The target is a bacterial toxin.

Target sequence: MLDFEEVINADFECSEEKNDWLKRTRRLSFEGAVRHIRQREILDADDHPNQERYPGQVMIVVNIENYAHLVPAVKTGSGYFLKTVIPSRKATRDYLR

Starting antibody Fv, numbered sequentially along its heavy (HC) and light (LC) chains: VH: QVQLVQSGAEVKKPGSSVKVSCKASGGTFSKSYFIWVRQAPGQGLEWMGRISPKSGTTNYAQKFQGRVTITADKSTTTAYMELSSLRSEDTAVYYCARLLYGLILDEFEDWGQGTLVTVSS VL: DIQMTQSPSTLSASVGDRVTITCRASQSISILLAWYQQKPGKAPKLLIYKANILSSGVPSRFSGSGSGTEFTLTISSLQPDDFATYYCQQMFSIPFTFGQGTKLEIK

Predicted structure:
Amino acid sequence: MLDFEEVINADFECSEEKNDWLKRTRRLSFEGAVRHIRQREILDADDHPNQERYPGQVMIVVNIENYAHLVPAVKTGSGYFLKTVIPSRKATRDYLR
Amino acid sequence: QVQLVQSGAEVKKPGSSVKVSCKASGGTFSKSYFIWVRQAPGQGLEWMGRISPKSGTTNYAQKFQGRVTITADKSTTTAYMELSSLRSEDTAVYYCARLLYGLILDEFEDWGQGTLVTVSS
Amino acid sequence: DIQMTQSPSTLSASVGDRVTITCRASQSISILLAWYQQKPGKAPKLLIYKANILSSGVPSRFSGSGSGTEFTLTISSLQPDDFATYYCQQMFSIPFTFGQGTKLEIK
Repeated sequence: MLDFEEVINADFECSEEKNDWLKRTRRLSFEGAVRHIRQREILDADDHPNQERYPGQVMIVVNIENYAHLVPAVKTGSGYFLKTVIPSRKATRDYLR
Repeated sequence: QVQLVQSGAEVKKPGSSVKVSCKASGGTFSKSYFIWVRQAPGQGLEWMGRISPKSGTTNYAQKFQGRVTITADKSTTTAYMELSSLRSEDTAVYYCARLLYGLILDEFEDWGQGTLVTVSS
Repeated sequence: DIQMTQSPSTLSASVGDRVTITCRASQSISILLAWYQQKPGKAPKLLIYKANILSSGVPSRFSGSGSGTEFTLTISSLQPDDFATYYCQQMFSIPFTFGQGTKLEIK
């Protein structure tokens, strides 16, 4: 289990192209996800469950407006590169009962 | 079924060191955190530190920084905790616990039987 | 360090009673709280993790609730086997601190 204090204080990077896609398609953004992370709204964080397909990746689970979102990321030197933001009904049921 | 078996009770002099072992049986040694917790007589639980056997990464509570060393040996599936410069207030039962880590709700946590360490002059 | 404060420190109750134990964090820990039961001379046993998820094999009379800084453990109908000391533990930041414990005494 990660130290979530380190996660909420980490540096976050992302693709501007992916961020634009998130805004258009899902009405989400990396800056929105980061804001919730920094506000201590992490529900879980650990190795990505599919290490065969995504070796070395981590998954951050964050509460955004009472709905769980999955944030796959790659660890960088002082933080994380965020790959996307995925609203998850399963994670909402599992973490926010 | 996984079990954690710890080494036997020890009596130590102030200023000496103790090394407690925690042998894991069952198949997930490298996918677990090994955690050390102690409990002084009549007192509550105190988190000391942990190790990830896969990465070798350790984290210690600041109170024990500089006196505690936690290690793991993959070939024997054994975790170790060494506490140096022992004092009478280090008299406690020392527990190891194993946390199977991951983003899944069926996380498993099991505990060793505890090891009494008595520090007396 | 995040401090965890339990109340009450000692609780006496009869078999069949509903009992509630509370745990307060000095700062938000989201849902990252575990509850343990410990009987004299035994290692702690995980009851609940992530605030409200029952560990495997734990009787359904145990339940947990809360998020942020306030959490509760409830035993809906107290059984003789429930005589123990109960601890909460925050799992948000290292060191993963425990509450001071609640001793549940059964008449």

All structures and outcomes here are computed predictions, and real binding may differ.

## Design 1

Q: True or false: HC I104G + LC I94L makes the antibody a weaker predicted binder.

A: True, so the starting design remains the current lead. The antibody docks differently, and LC 94 lies against target K75 instead of D3. HC 104 has no steady contact either way, and it is unclear which mutation shifts the pose.

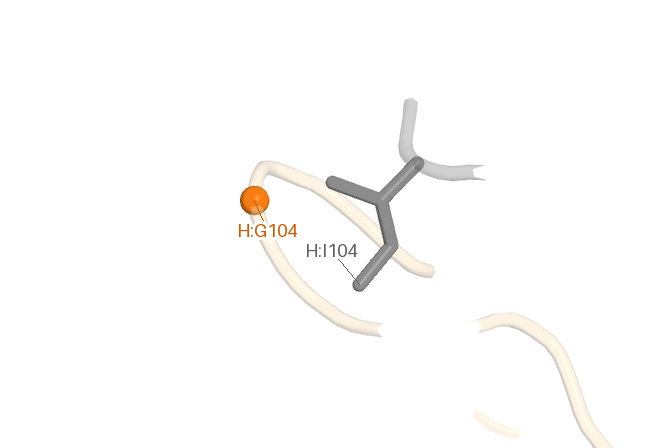
HC I104G, with the old binder overlaid on the new pose: old side chains are gray, new ones orange and target residues blue, though none is near enough to appear here. Throughout, dashed lines are the polar contacts of just the one model drawn; some don't hold up in repeat predictions, and the text doesn't count them.

## Design 2

Q: Consider LC Q27V + L32H + F92W. Does it raise, lower or preserve predicted binding?

A: Preserves it, and the lead stands. LC V27 and W92 both lose target R40. However, LC W92 hydrogen-bonds to target E5, and LC H32 to the backbone of target L43, so gains may offset losses.

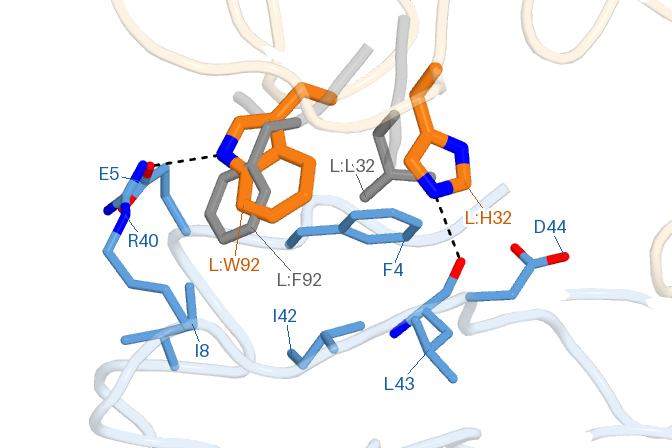
LC F92W + L32H near target F4, E5, R40 and L43.

## Design 3

Q: Does HC L103N + LC S30P undermine the current lead's modelled binding?

A: Yes, severely, and no reliable pose emerges. HC L103 lay against target D44, A45, D46 and M59, while LC S30 hydrogen-bonded to the backbone of target I42. Asparagine offers less nonpolar surface and proline has no hydroxyl, so either could be responsible.

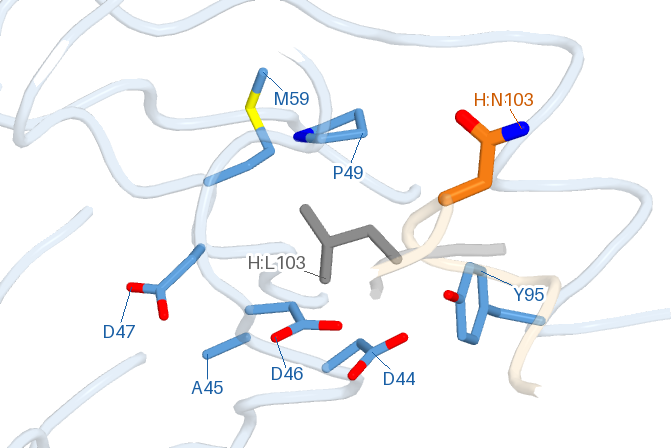
HC L103N near target D44, A45, D46 and M59.

## Design 4

Q: Does HC L103I + I104G + LC L32M favour or disfavour predicted binding?

A: Favours it greatly, making this the current lead. HC I103 keeps leucine's contacts and adds target P49 and V61, suggesting a better fit to this nonpolar patch. HC G104 grazes target Y95, LC M32 retains target F4, and HC Y101 gains contact with target M1 and a hydrogen bond to D44. No mutation can take sole credit.

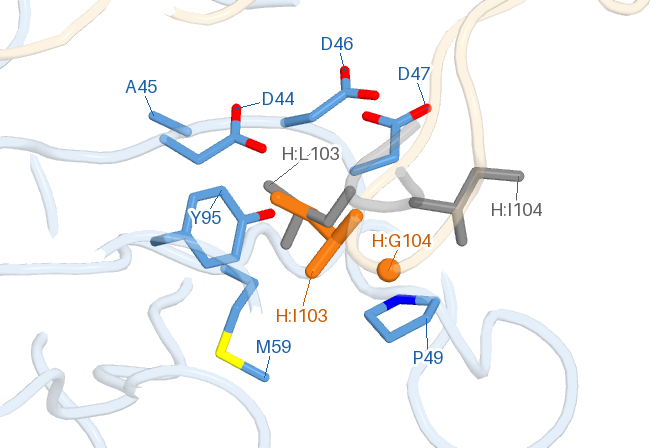
HC L103I + I104G near target D44, P49, M59 and Y95.

## Design 5

Q: A quick check on HC Y101H + LC I53K: predicted gain, loss or wash?

A: Gain, and both mutations carry into the new lead. Tyrosine at HC 101 hydrogen-bonded to target D44, whereas histidine, with its two ring nitrogens, bonds to both D44 and D46. LC 53, which only brushed target D94, now hydrogen-bonds to its backbone. Either could help.

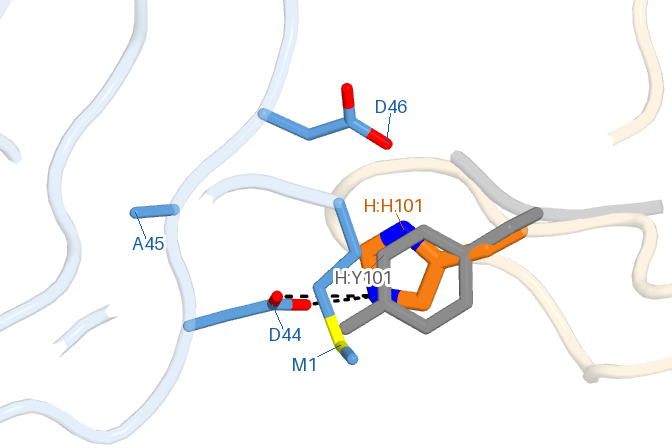
HC Y101H near target M1, D44 and D46.

## Design 6

Q: Does LC S28E + I31M + F96W strengthen the modelled hold on the target?

A: No, it weakens it. LC E28 keeps the backbone hydrogen bond to target R40, and LC W96 still meets target M1. The likeliest cost is at LC 31, where isoleucine rested against target L43 and Y95 but methionine only skims Y95.

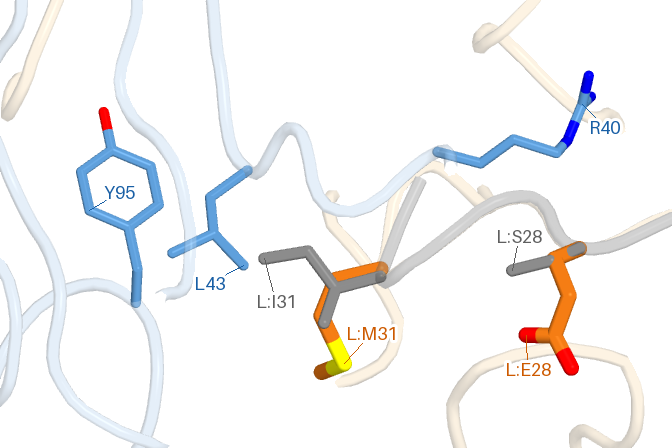
LC S28E + I31M near target R40, L43 and Y95.

## Design 7

Q: True or false: HC L100R + G104F + LC N52S weakens predicted binding.

A: True, by a wide margin. HC F104 reaches target L70, K90, A91 and Y95, but gives up the backbone hydrogen bond to Y95 that glycine makes in the current lead. HC H101 also loses its bond to target D46. The added bulk may displace the loop, though the other mutations, neither in steady target contact, could contribute.

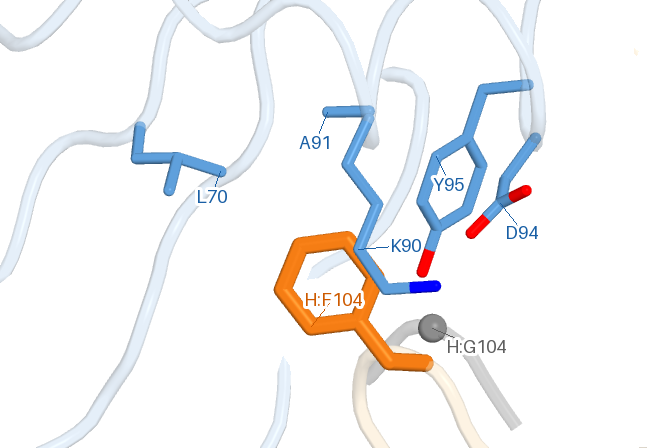
HC G104F near target L70, K90, A91 and Y95.

## Design 8

Q: Consider HC H101T + LC S28W. Is predicted binding raised, lowered or preserved?

A: Lowered sharply. HC T101 holds target D46 but loses M1 and D44, perhaps because it is too short to span them. LC W28 lies against target R40 and I42, yet the hydrogen bonds from LC 27 and 28 to R40 disappear.

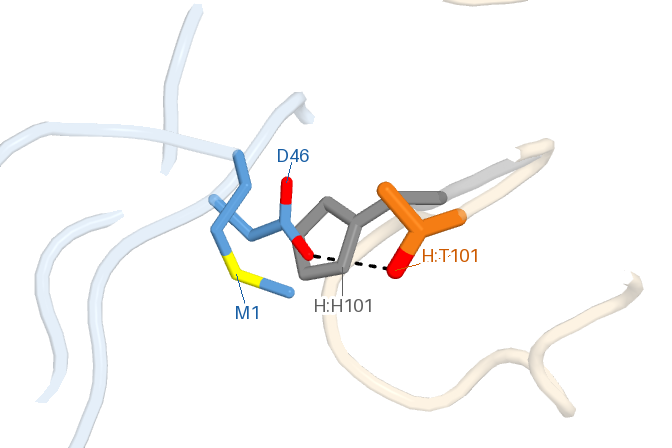
HC H101T near target M1 and D46, with the old binder overlaid on the new pose.

## Design 9

Q: Does HC P53L + LC I94L + F96H undermine the current lead's predicted binding?

A: No, it keeps pace without replacing the lead. HC 53 has no steady target contact, and LC L94 keeps isoleucine's packing and backbone hydrogen bond with target D3. LC H96 largely withdraws from target M1, so that contact seems dispensable.

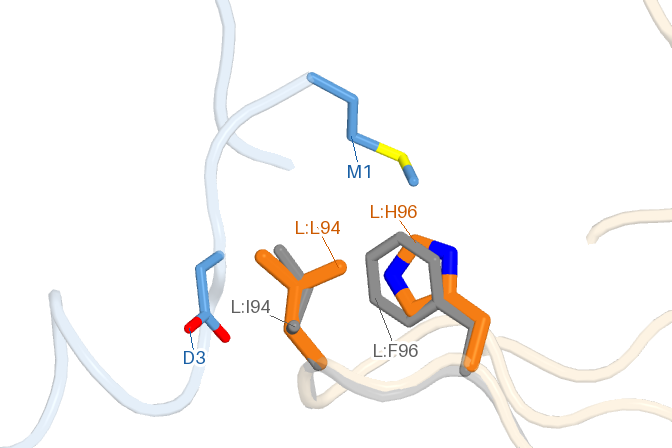
LC I94L + F96H near target M1 and D3.

## Design 10

Q: Does the model favour or disfavour binding with HC H101N + LC S28Y?

A: Strongly disfavours it. HC N101 makes neither of histidine's hydrogen bonds and only grazes target M1 and D46. LC Y28 keeps target R40 and adds a bond to E41. Together with design 8, this suggests that a small polar side chain falls short at HC 101.

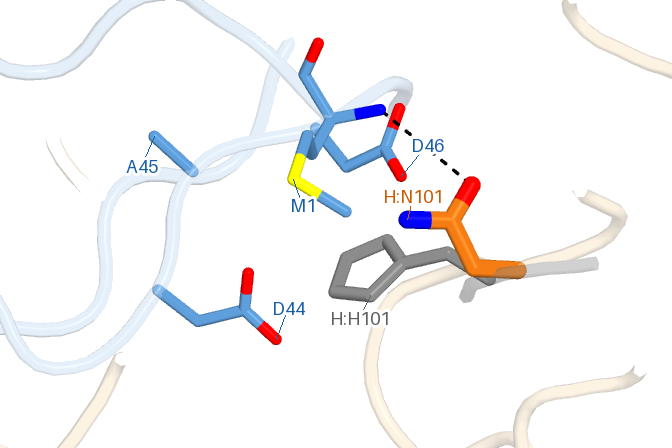
HC H101N near target M1, D44 and D46.

## Design 11

Q: Is HC H101Y + LC F96W a predicted gain, loss or wash?

A: A wash, so the lead is unchanged. HC Y101 loses the hydrogen bond to target D46 but keeps the one to D44 and lies against M1, D44 and D46. LC W96 retains target M1. Either ring seems adequate at HC 101, hinting that LC K53 mattered in design 5.

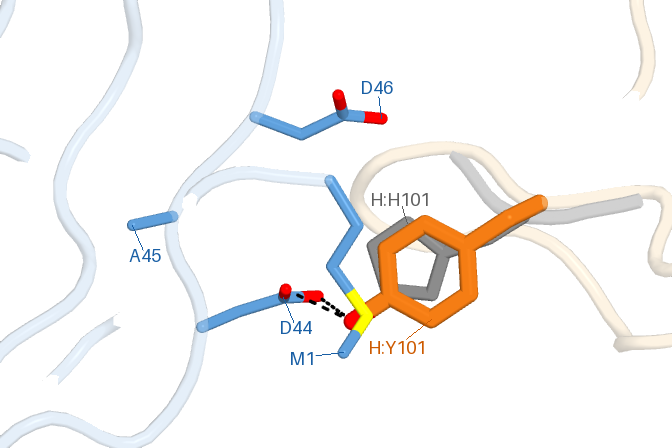
HC H101Y near target M1, D44 and D46.

## Design 12

Q: Does HC I103F + LC S28N + K53L strengthen predicted binding?

A: No, binding gets weaker. HC F103 touches the same target residues as isoleucine, and LC N28 still bonds to target R40. LC L53 cannot make lysine's hydrogen bond to the backbone of target D94. That is a plausible cause, though the larger ring at HC 103 may also fit less well.

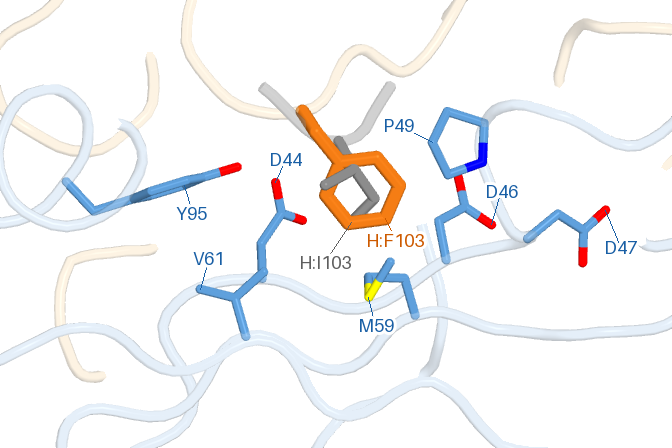
HC I103F near target P49, M59 and V61.

## Design 13

Q: True or false: HC R50I + LC I31W + F92Y leaves a weaker binder in the model.

A: True, much weaker. HC I50 loses arginine's hydrogen bond to the backbone of target M1, and LC W31 loses target L43 and Y95. LC Y92 keeps target F4 and I8 but lets go of R40, as do LC Q27 and S28. With so many losses, no single cause stands out.

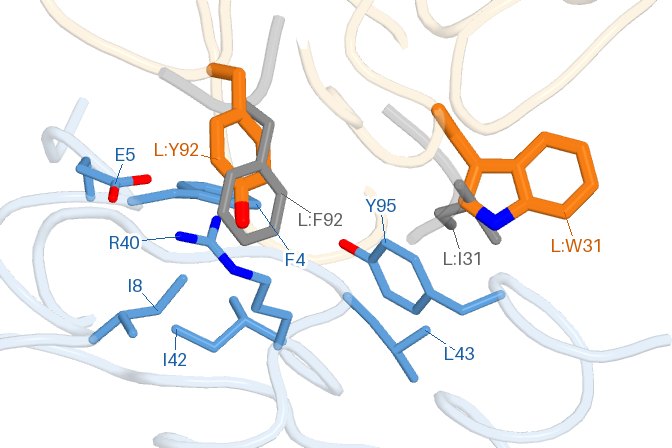
LC F92Y + I31W near target F4, R40, L43 and Y95.

## Design 14

Q: Consider LC Q27E + S28Q. Does predicted binding rise, fall or hold?

A: It holds, and the lead stays. LC E27 trades a hydrogen bond with target R40 for a salt bridge, but sits near the negatively charged target E5, which may cancel the benefit. LC Q28 preserves the backbone bond to target R40.

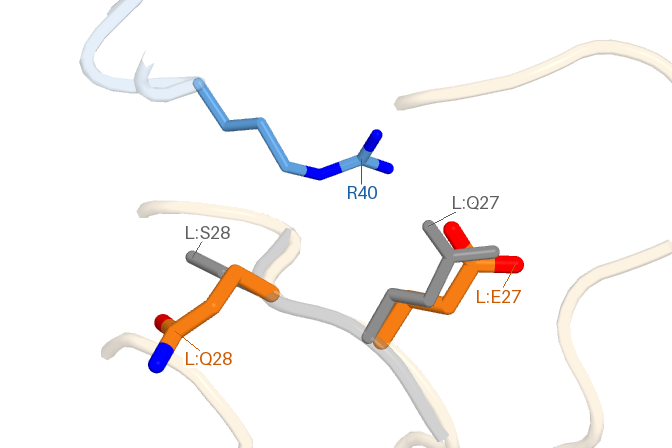
LC Q27E + S28Q beside target R40.

## Design 15

Q: Does HC I103V + LC F92L + S93L undermine the current lead's computed binding?

A: Yes, badly. HC V103, one carbon shorter, loses target D44, P49 and V61. LC L92 loses target I8 and the backbone hydrogen bond to F4, while LC L93 still meets target E5. Both smaller side chains probably leave their sites underfilled.

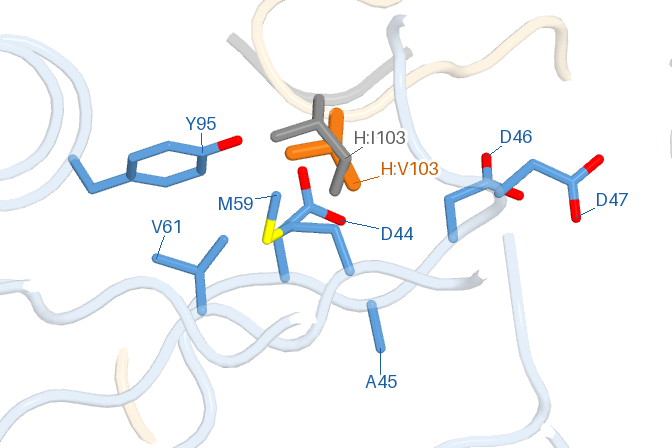
HC I103V near target D44, M59 and V61.

## Design 16

Q: Does HC I103L + LC I94V favour or disfavour predicted binding?

A: Disfavours it. LC V94 keeps its contacts with target D3, but HC L103 loses target P49, and nearby HC H101 loses its packing and its bond to target D44. As design 4 hinted, branching close to the backbone may let isoleucine seat this loop better.

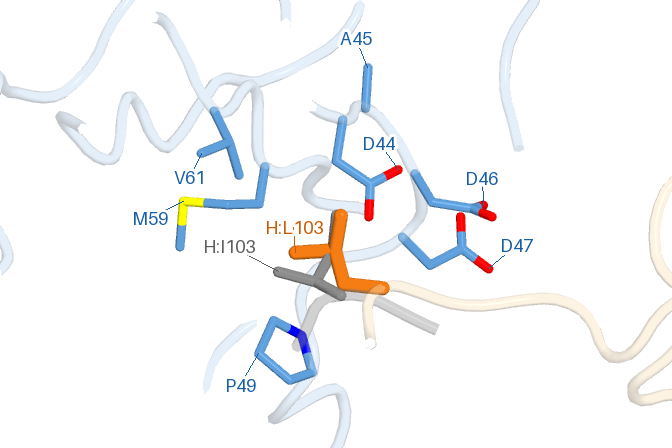
HC I103L near target D44, P49, M59 and V61.

## Design 17

Q: What is the prediction for HC G102W + LC F92T: gain, loss or wash?

A: A large loss. Like glycine, HC W102 only brushes the target. LC T92 retains target F4, including the backbone bond, but loses I8 and R40. The missing ring is a likely cause, although tryptophan could also strain the HC loop.

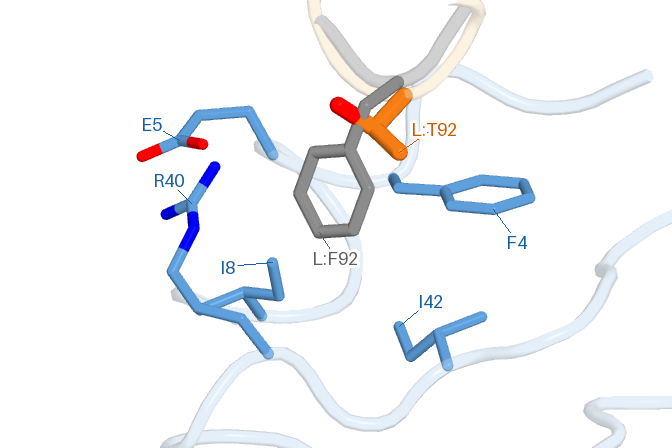
LC F92T near target F4, I8 and R40.

## Design 18

Q: Does HC G102D + I103E strengthen the antibody's predicted grip?

A: No, it becomes far weaker. Neither new residue makes steady contact, so isoleucine's packing is gone, along with the bonds from HC H101 to target D46 and HC G104 to target Y95. Target D44 and D46 probably repel the added negative charges.

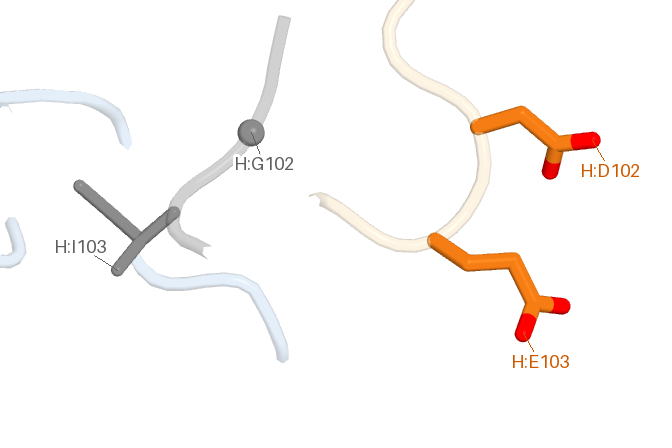
HC G102D + I103E, with the old binder overlaid on the new pose and no target residue near enough to appear.

## What the predictions favour

The best overall is design 5, carrying HC Y101H + L103I + I104G and LC L32M + I53K. It has a confidently modelled interface and is predicted to bind far better than the starting antibody.

Final sequence: VH: QVQLVQSGAEVKKPGSSVKVSCKASGGTFSKSYFIWVRQAPGQGLEWMGRISPKSGTTNYAQKFQGRVTITADKSTTTAYMELSSLRSEDTAVYYCARLLHGIGLDEFEDWGQGTLVTVSS VL: DIQMTQSPSTLSASVGDRVTITCRASQSISIMLAWYQQKPGKAPKLLIYKANKLSSGVPSRFSGSGSGTEFTLTISSLQPDDFATYYCQQMFSIPFTFGQGTKLEIK

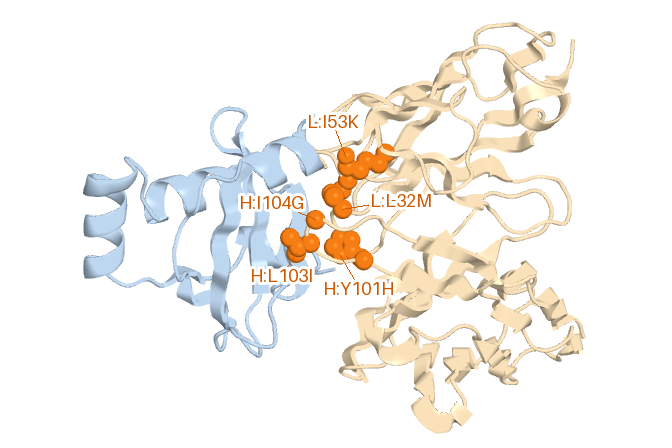
The final complex, with the target pale blue, the binder pale orange and side chains that differ from the start as orange spheres.

On the heavy chain, the predictions favour isoleucine at HC 103 against target P49, M59 and V61, and histidine or tyrosine at HC 101 spanning target M1, D44 and D46. They also favour keeping glycine at HC 102 and 104, and HC Y33 and R50 bonded to the backbone of target M1.

On the light chain, they favour an aromatic ring at LC 92 against target F4 and I8, and isoleucine at LC 31 against target L43 and Y95. The preferred design also has lysines at LC 50 and 53, pairing with target D44 and the D94 backbone, and hydrogen bonds from LC 27 and 28 to target R40. LC 94 and 96 appear more tolerant.

The predictions argue against acidic residues at HC 102 and 103, bulk at HC 104, and smaller side chains at HC 101, HC 103 or LC 92. Since every design combines mutations, these preferences remain inferences.